# Binding DUF3509 domain-containing protein: an antibody worked through mutant by mutant

The target is a DUF3509 domain-containing protein from Gammaproteobacteria, and the binder is an antibody Fv.

Target sequence: MSVDLKKIAAAFPEFQLSSKSRHDGALLLQLQAADGRYVARTIPSPQLSAPPETEWLIRSIRRELAVPGMEMAMAAR

Starting antibody, heavy and light variable domains: VH: QVQLQQSGAELSKPGASVKMSCKASGYTFTDNGMHWIKQRPGQGLEWIGYIDTGDGDAEYNQNFKDKATLTADKSSSTAYMELSSLTSEDSAVYYCARFQSDRSYWGQGTTLTVSS VL: DIQLTQSPSSLAVSAGDNVTMSCKSSQSLFDFDEQENLLAWYQQKPGQSPKLLIYWASNRASGVPDRFTGSGSGTDFTLTISRVQVEDLAIYYCHQTLEKTTFGGGTKLEIK

This is the structural model for those sequences.
Amino acid sequence: MSVDLKKIAAAFPEFQLSSKSRHDGALLLQLQAADGRYVARTIPSPQLSAPPETEWLIRSIRRELAVPGMEMAMAAR
Amino acid sequence: QVQLQQSGAELSKPGASVKMSCKASGYTFTDNGMHWIKQRPGQGLEWIGYIDTGDGDAEYNQNFKDKATLTADKSSSTAYMELSSLTSEDSAVYYCARFQSDRSYWGQGTTLTVSS
Amino acid sequence: DIQLTQSPSSLAVSAGDNVTMSCKSSQSLFDFDEQENLLAWYQQKPGQSPKLLIYWASNRASGVPDRFTGSGSGTDFTLTISRVQVEDLAIYYCHQTLEKTTFGGGTKLEIK
């Protein structure tokens, strides 16, 4: 898997990272902060092998977290 | 190269239990869960359940909740299925499988025969 | 649970014919997160493990000949085999992974 979960966790130290494999092989990533901030990403199986997924994911998550208020529900995909 | 190697054929008596294995190689075992599928002779494919090999959490088809138990051993990269209280209806080929959308990997199947 | 109903249950055709088989789902298989219909088609030849043919309703898996075509969305899906060949003798299953995992009952294809 080209997605590095340790690197993602290190990029977001105030978030609790969790991951689950779906029945179709996709990866569900969830980041939850104590202050209520929440981000989720579903990564299809074909993309889990494609570099550079980790850096793209970190940038995507940072873009979402930079949007104040309810706009965080508009996930970038 | 991804491979799923299943344990050999089983011959059991009614009322007994059997535990079969599925050894994974060619990928990180905890990155994907493992599915188990039953196929009786001349019949279709029936999903038994799924185990998340990372945390050991298993999900079952309702028809198999009292029949099958799924476990996984990270250190040996092996998934297990135990079938209890065997009857002739449990005679089948059992597959382990890994699904990844654009590809799937199946074991070769383990044949279970339950005879009196 | 999601129920998949395949039709016909069997058919027999001559080599060179085109065949079409159906898979209907009791609920939509569209996944909003992946933006795909999580429906696959499998081929199982006698004595073999199932082999993936089509994923996400219409994408051919690697190495699958282009005479195999998947189509449909939501609840209605079709597998078409153009110019059927003798080696296409098999049972064909549809398979969903949106919620748990469900297989259709299968369509048996025989070549006269």

All structures and all changes in binding here were computed, not measured in a lab. Residues are numbered sequentially along each chain shown, not by an antibody scheme.

## Light-chain CDR1 and CDR3

The first mutant carried three light-chain mutations: Glu34→Ile and Leu38→Ile in CDR-L1, and Lys100→Leu in CDR-L3. Glu34 formed a salt bridge with target Arg22 and packed on target Thr42 and Pro44, but it also sat near target Asp24, which has the same charge. Leu38 made only slight contact with Arg22 and Asp24, and Lys100 only slight contact with His23.

This mutant was superior by the score and became the parent. Ile34 gave up the salt bridge but kept the packing on Thr42 and Pro44. Leu100 now packed on His23, and its backbone hydrogen-bonded to that residue. Relief of the Glu34–Asp24 repulsion probably helped, though the three mutations were not separated.

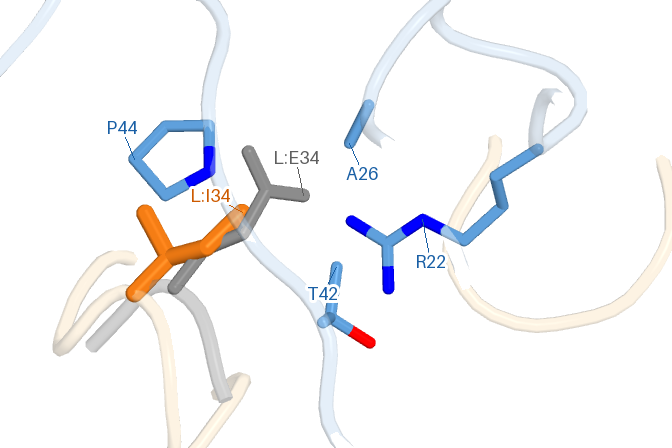
Light Glu34→Ile, with the old side chain in gray, the new one in orange and target residues Arg22, Ala26, Thr42 and Pro44 in blue. In every panel, a dashed line is a polar contact in that particular model; only those that persist from model to model count as bonds in the text.

## Heavy-chain CDRs along target residues 20 to 25

Next came two heavy-chain mutations, Asn32→Tyr in CDR-H1 and Phe99→Tyr in CDR-H3. Asn32 grazed target Ser21 and Gly25, while Phe99 lay lightly against His23, Asp24 and Gly25.

The pair was predicted to be strongly deleterious, so the parent stayed. The model did not settle on a reliable binding arrangement, so there are no new contacts to interpret and no way to tell which tyrosine did the harm.

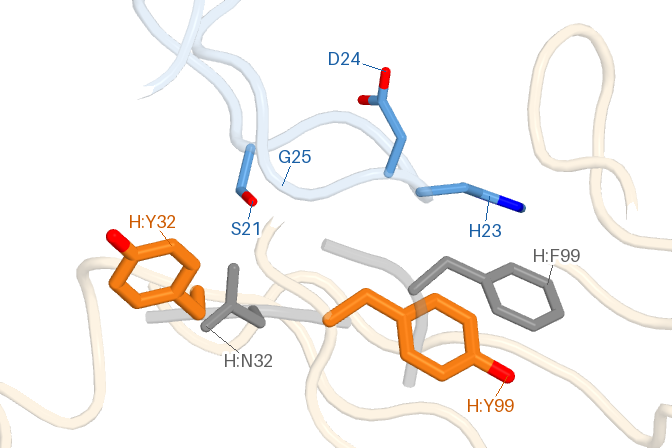
Heavy Phe99→Tyr and Asn32→Tyr, shown with target Ser21, His23, Asp24 and Gly25.

A single heavy-chain mutation followed in CDR-H2: Asp52→Gln. In the parent, Asp52 made only light contact with target Lys20 and Ser21.

It was predicted to be advantageous, and this mutant became the new parent. Gln52 packed on Lys20 and Ser21, and its side chain hydrogen-bonded to the backbone of Ser21. Heavy Tyr50 also gained hydrogen bonds, to Ser21 and to the backbone of Arg22. The price was two salt bridges to Lys20, from heavy Asp55 and Asp57. Glutamine is longer than aspartate and uncharged, which likely let it reach the strand and bond there.

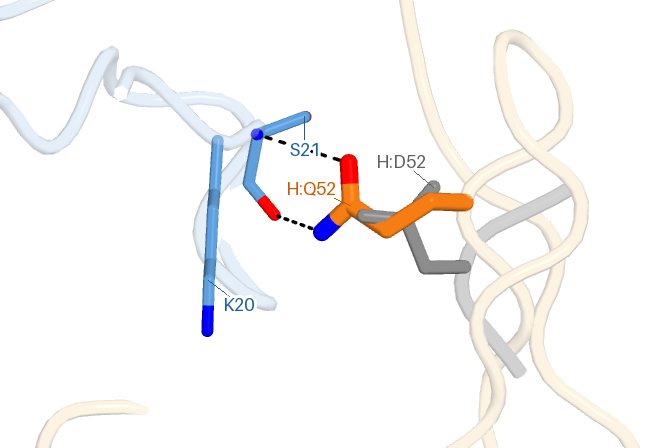
Heavy Asp52→Gln, shown with target Lys20 and Ser21.

## CDR-H3, with CDR-L1 and CDR-L2 alongside

The next mutant combined heavy Phe99→Leu with light Ile38→Val and light Trp56→Phe, the last in CDR-L2. In the parent, the backbone of Phe99 hydrogen-bonded to the backbone of Gly25, Ile38 packed on Asp24, and Trp56 packed on Leu48.

By the score it was far inferior, and the parent was kept. Leu99 lost the backbone bond and Val38 made only slight contact, while Phe56 still packed on Leu48. Valine's smaller side chain may explain the lost packing at position 38, but the share of each mutation is unknown.

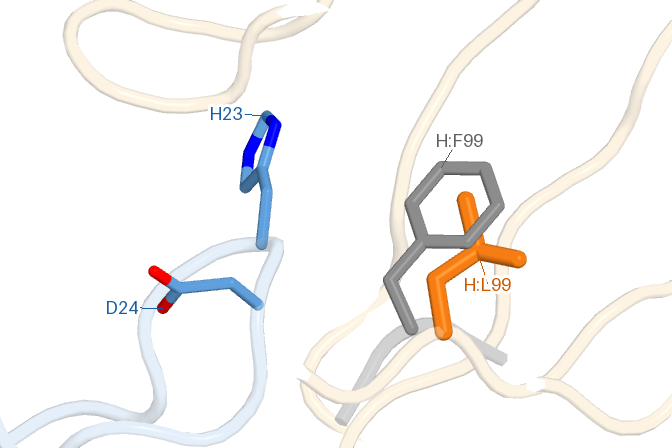
Heavy Phe99→Leu, shown with target His23 and Asp24.

Three more mutations were then combined: heavy Gln100→Arg and Arg103→Tyr in CDR-H3, and light Trp56→Tyr. Gln100 had brushed Asp24, Gly25 and Leu48. Arg103 hydrogen-bonded to target Gln47, and Trp56 packed on Leu48.

This mutant was predicted to bind more weakly than the parent, which stayed in place. Arg100 now packed on Gln47 and Tyr56 still packed on Leu48, but Tyr103 held no steady contact with the target. The lost hydrogen bond to Gln47 is a plausible cause, though not an isolated one.

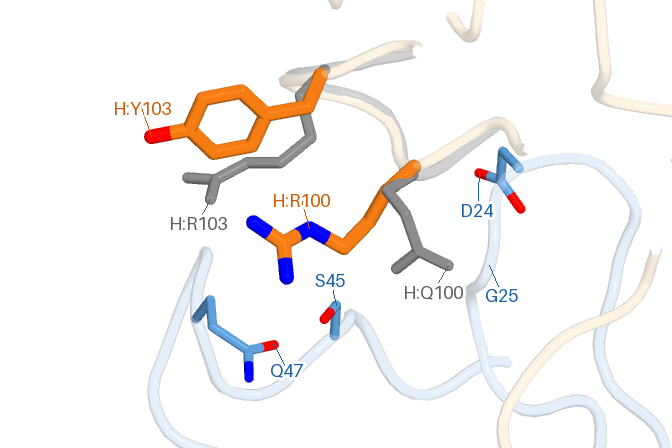
Heavy Gln100→Arg and Arg103→Tyr, shown with target Asp24, Gly25, Ser45 and Gln47.

Heavy Ser101→Tyr was tested alone. Ser101, also in CDR-H3, bonded to Asp24 twice: backbone to backbone, and from its side chain to the backbone of Asp24.

The mutation was predicted to be severely damaging, and the parent was retained. Tyr101 kept the backbone pairing and packed on Pro44 and Leu48, but the side-chain hydrogen bond was gone. Nearby, light Trp56 lost its packing on Leu48 and light Asp33 lost its packing on Arg41. The likely reason is size: tyrosine is much bulkier than serine and seems to have disturbed its neighbors.

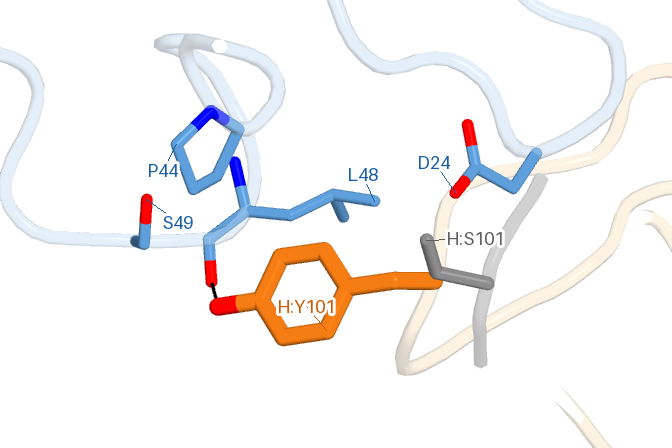
Heavy Ser101→Tyr, shown with target Asp24, Pro44, Leu48 and Ser49.

## The light chain around Arg22, His23 and Thr42

Two light-chain mutations came next, Ile34→Met in CDR-L1 and Leu98→Asp in CDR-L3. Ile34 packed on Thr42 and Pro44, and Leu98 barely met Arg22.

The double mutant was inferior by the score, leaving the parent unchanged. Yet Met34 kept the old packing and added Ala26, and Asp98 formed a salt bridge with Arg22. The contacts do not explain the result; it shows that a new salt bridge does not guarantee a better prediction.

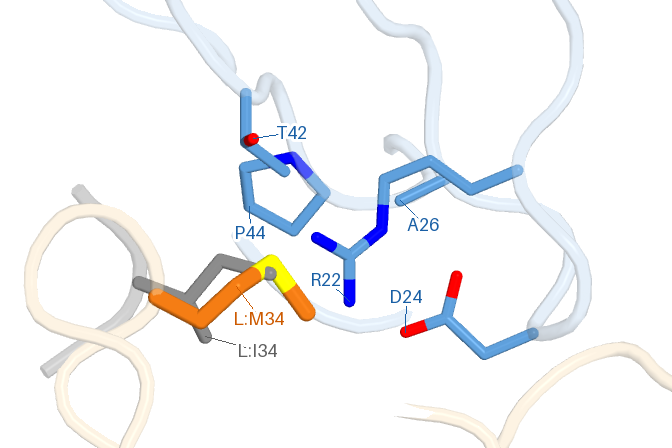
Light Ile34→Met, shown with target Arg22, Asp24, Ala26, Thr42 and Pro44.

Another mutant joined heavy Asn32→Asp to light Asp31→Tyr in CDR-L1 and light Leu98→Gly. Asn32 and Leu98 made only slight contacts, with Ser21 and Gly25 and with Arg22 respectively. Light Asp31 held a salt bridge with Arg22.

It was predicted to bind far more weakly, and the parent carried on. No dependable binding arrangement emerged. Tyrosine has no negative charge to offer Arg22, so the loss of that salt bridge may have contributed.

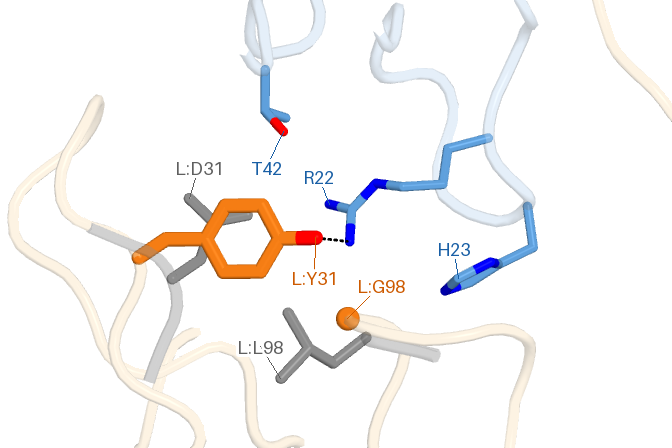
Light Asp31→Tyr and Leu98→Gly, shown with target Arg22, His23 and Thr42.

Light Leu100→Ile was a single, subtle mutation. Leu100 packed on His23 and hydrogen-bonded to it through its backbone.

The swap was predicted to be deleterious, so leucine remained in the parent. Ile100 showed the same kinds of contact, which leaves the result unexplained. The two side chains differ only in where they branch, so the fit against His23 may be sensitive to shape.

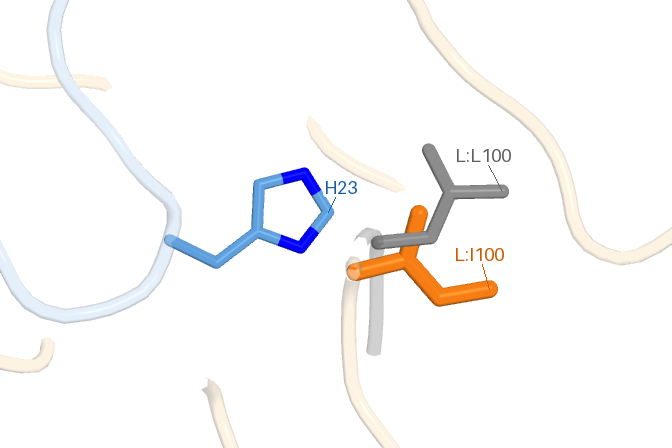
Light Leu100→Ile, shown with target His23.

Heavy Asp102→Thr in CDR-H3 was then paired with light Asp31→Glu. Heavy Asp102 packed on Leu48, and light Asp31 held its salt bridge with Arg22.

Together they were far inferior by the score, and the parent stood. Thr102 still packed on Leu48, and Glu31 kept the salt bridge and added packing on Thr42. Heavy Tyr50 lost its hydrogen bond to Ser21, but that seems a small change beside so large a drop, and the contacts do not settle the cause.

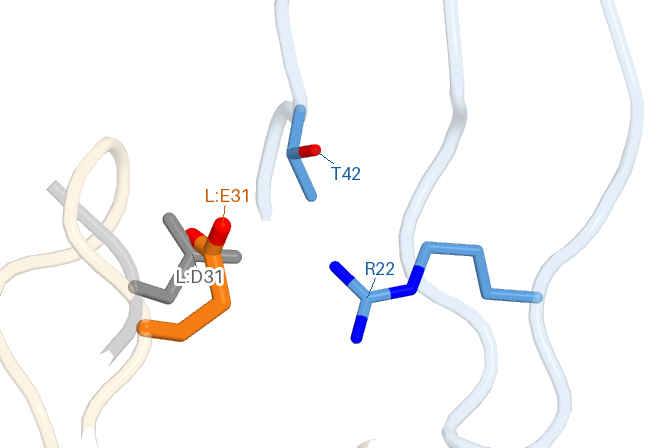
Light Asp31→Glu, shown with target Arg22 and Thr42.

The next mutant held heavy Phe99→Ile, light Ile34→Tyr and light Leu100→Lys. The parent residues contributed the backbone bond to Gly25, the packing on Thr42 and Pro44, and the contacts with His23.

The prediction was strongly damaging, and none of the three was kept. The modelled complex had no trustworthy arrangement. Lysine put a charge where leucine had packed, a possible factor among three changes.

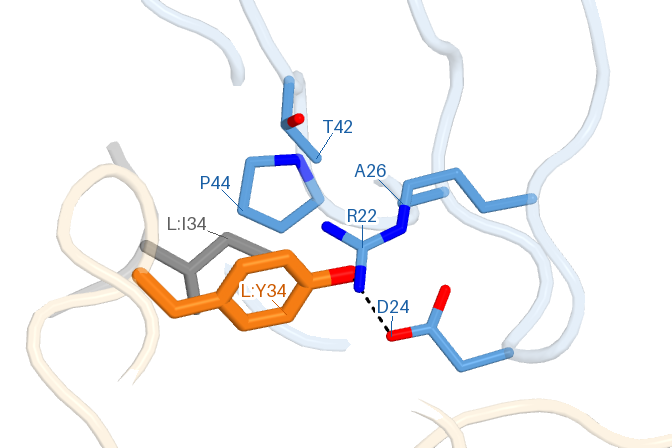
Light Ile34→Tyr, shown with target Arg22, Asp24, Ala26, Thr42 and Pro44.

## CDR-H2 against Ser21 and its neighbors

Two heavy-chain mutations followed, Tyr50→His and Gln52→Ser. Tyr50 hydrogen-bonded to Ser21 and to the backbone of Ser21 and Arg22, and it packed on His23. Gln52 packed on Lys20 and Ser21 and bonded to the Ser21 backbone.

The double mutant was predicted to be highly deleterious, and the parent was unchanged. Again, no reliable arrangement was found. Both replacements are smaller, so they probably could not cover the same ground.

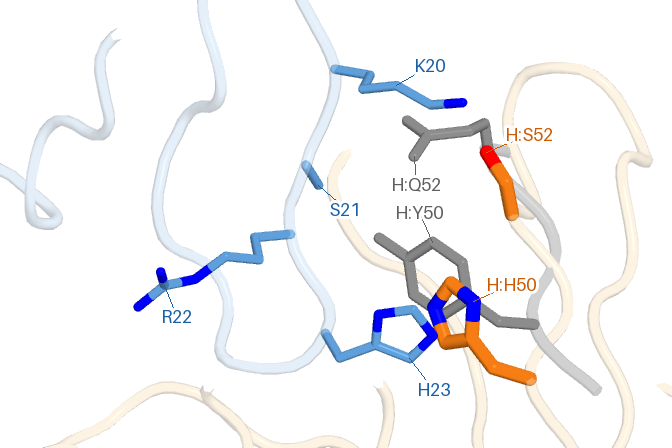
Heavy Tyr50→His and Gln52→Ser, shown with target Lys20, Ser21, Arg22 and His23.

## CDR-H3 and the light-chain loops

Heavy Phe99→Leu returned, this time with light Thr101→Ser in CDR-L3. Phe99 made its backbone bond to Gly25, and Thr101 hydrogen-bonded to His23.

This pair was predicted to bind more weakly, so the parent remained. Leu99 again lost the backbone bond, and Ser101 only grazed His23. The lost hydrogen bonds are the likeliest reason, with no way to divide the effect.

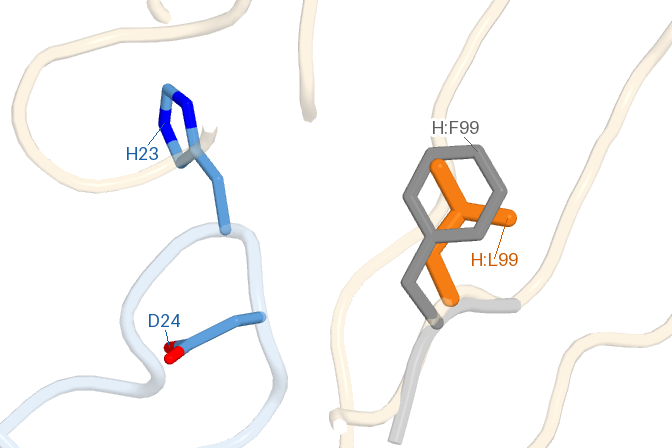
Heavy Phe99→Leu, shown with target His23 and Asp24.

Next, heavy Gln52→Asp and light Leu100→Lys restored two starting residues, alongside a new light Ile34→Asn. The parent's Gln52 covered Lys20 and Ser21, Leu100 packed on His23, and Ile34 packed on Thr42 and Pro44.

The score fell far below the parent's, which was kept. No confident complex was predicted. All three mutations replaced a side chain that packed on the target with a shorter or more polar one, which is probably unfavorable here.

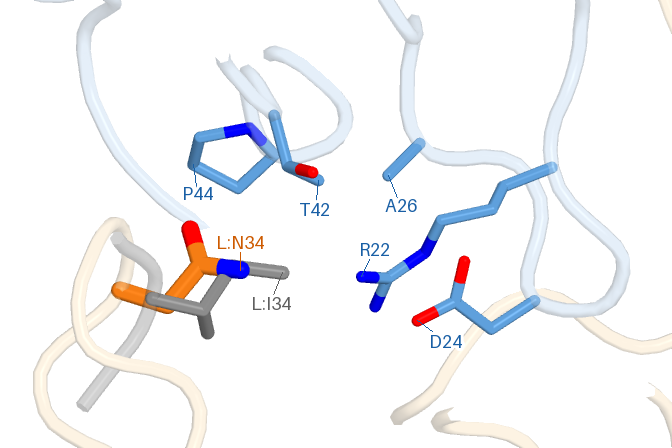
Light Ile34→Asn, shown with target Arg22, Asp24, Ala26, Thr42 and Pro44.

Heavy Phe99→Val was then joined to light Asp33→Tyr in CDR-L1. Phe99 had its backbone bond to Gly25. Asp33 packed on Arg41 and Thr42, hydrogen-bonded to the Thr42 backbone and formed a salt bridge with Arg77.

The pair was predicted to be beneficial and replaced the parent. Val99 made only slight contact, without the backbone bond, while Tyr33 packed on Arg41 and hydrogen-bonded to it. Elsewhere, heavy Glu59 gained a salt bridge with Lys20, heavy Asp102 a hydrogen bond to Gln47, and light Asp31 a hydrogen bond to Thr42. Tyrosine's ring and hydroxyl suit a long, polar arginine, a likely but unisolated source of the gain.

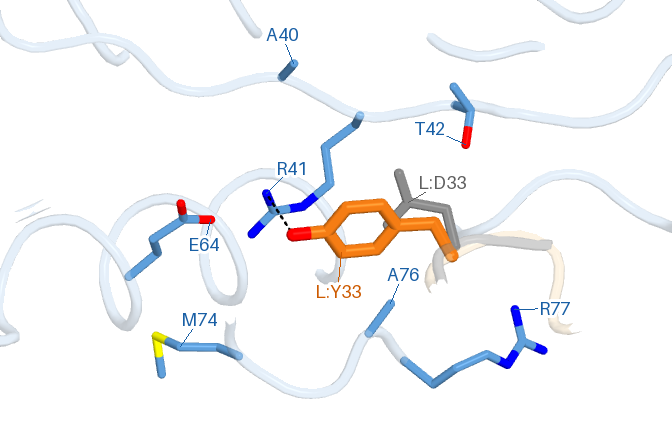
Light Asp33→Tyr, shown with target Ala40, Arg41, Thr42, Glu64, Met74, Ala76 and Arg77.

That last mutant was the best overall, and its predicted binding was far stronger than the starting antibody's.

Final antibody, heavy and light variable domains: VH: QVQLQQSGAELSKPGASVKMSCKASGYTFTDNGMHWIKQRPGQGLEWIGYIQTGDGDAEYNQNFKDKATLTADKSSSTAYMELSSLTSEDSAVYYCARVQSDRSYWGQGTTLTVSS VL: DIQLTQSPSSLAVSAGDNVTMSCKSSQSLFDFYIQENILAWYQQKPGQSPKLLIYWASNRASGVPDRFTGSGSGTDFTLTISRVQVEDLAIYYCHQTLELTTFGGGTKLEIK

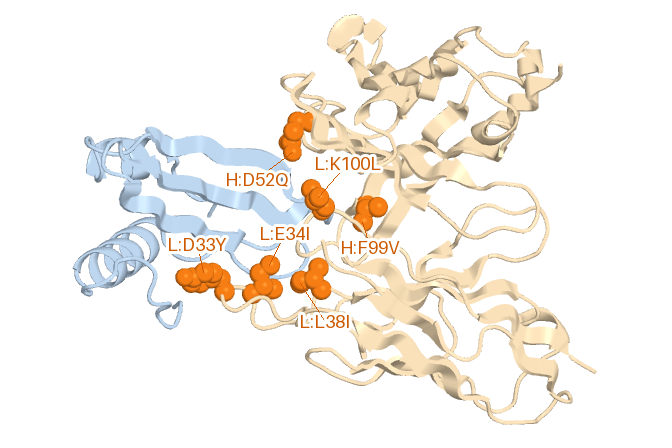
The whole final complex, with the target in pale blue, the binder in pale orange and the side chains that differ from the start as orange spheres.

## What this target wants from a binder

The predictions favor a heavy chain that hugs target residues 20 to 24. Position 52 wants a side chain long enough to cover Lys20 and Ser21 and bond to the strand; glutamine improved on aspartate in a clean single test. Tyr50 appears worth keeping, though it was only changed together with Gln52. Position 101 wants a small, hydrogen-bonding serine beside Asp24, and tyrosine there is best avoided.

On the light chain, position 100 favors leucine against His23, since even isoleucine alone scored worse. Position 34 appears to suit isoleucine against Thr42 and Pro44, and Asp31 seems well matched to Arg22, but both rest on combined mutants. So does Tyr33 against Arg41.

Heavy position 99 is less clear. Leucine, isoleucine and tyrosine all appeared in losing combinations and valine in a winning one, so the backbone bond to Gly25 does not look essential. Above all, the predictions advise against judging a mutation by its contacts alone: several mutants kept or gained contacts and still fell behind.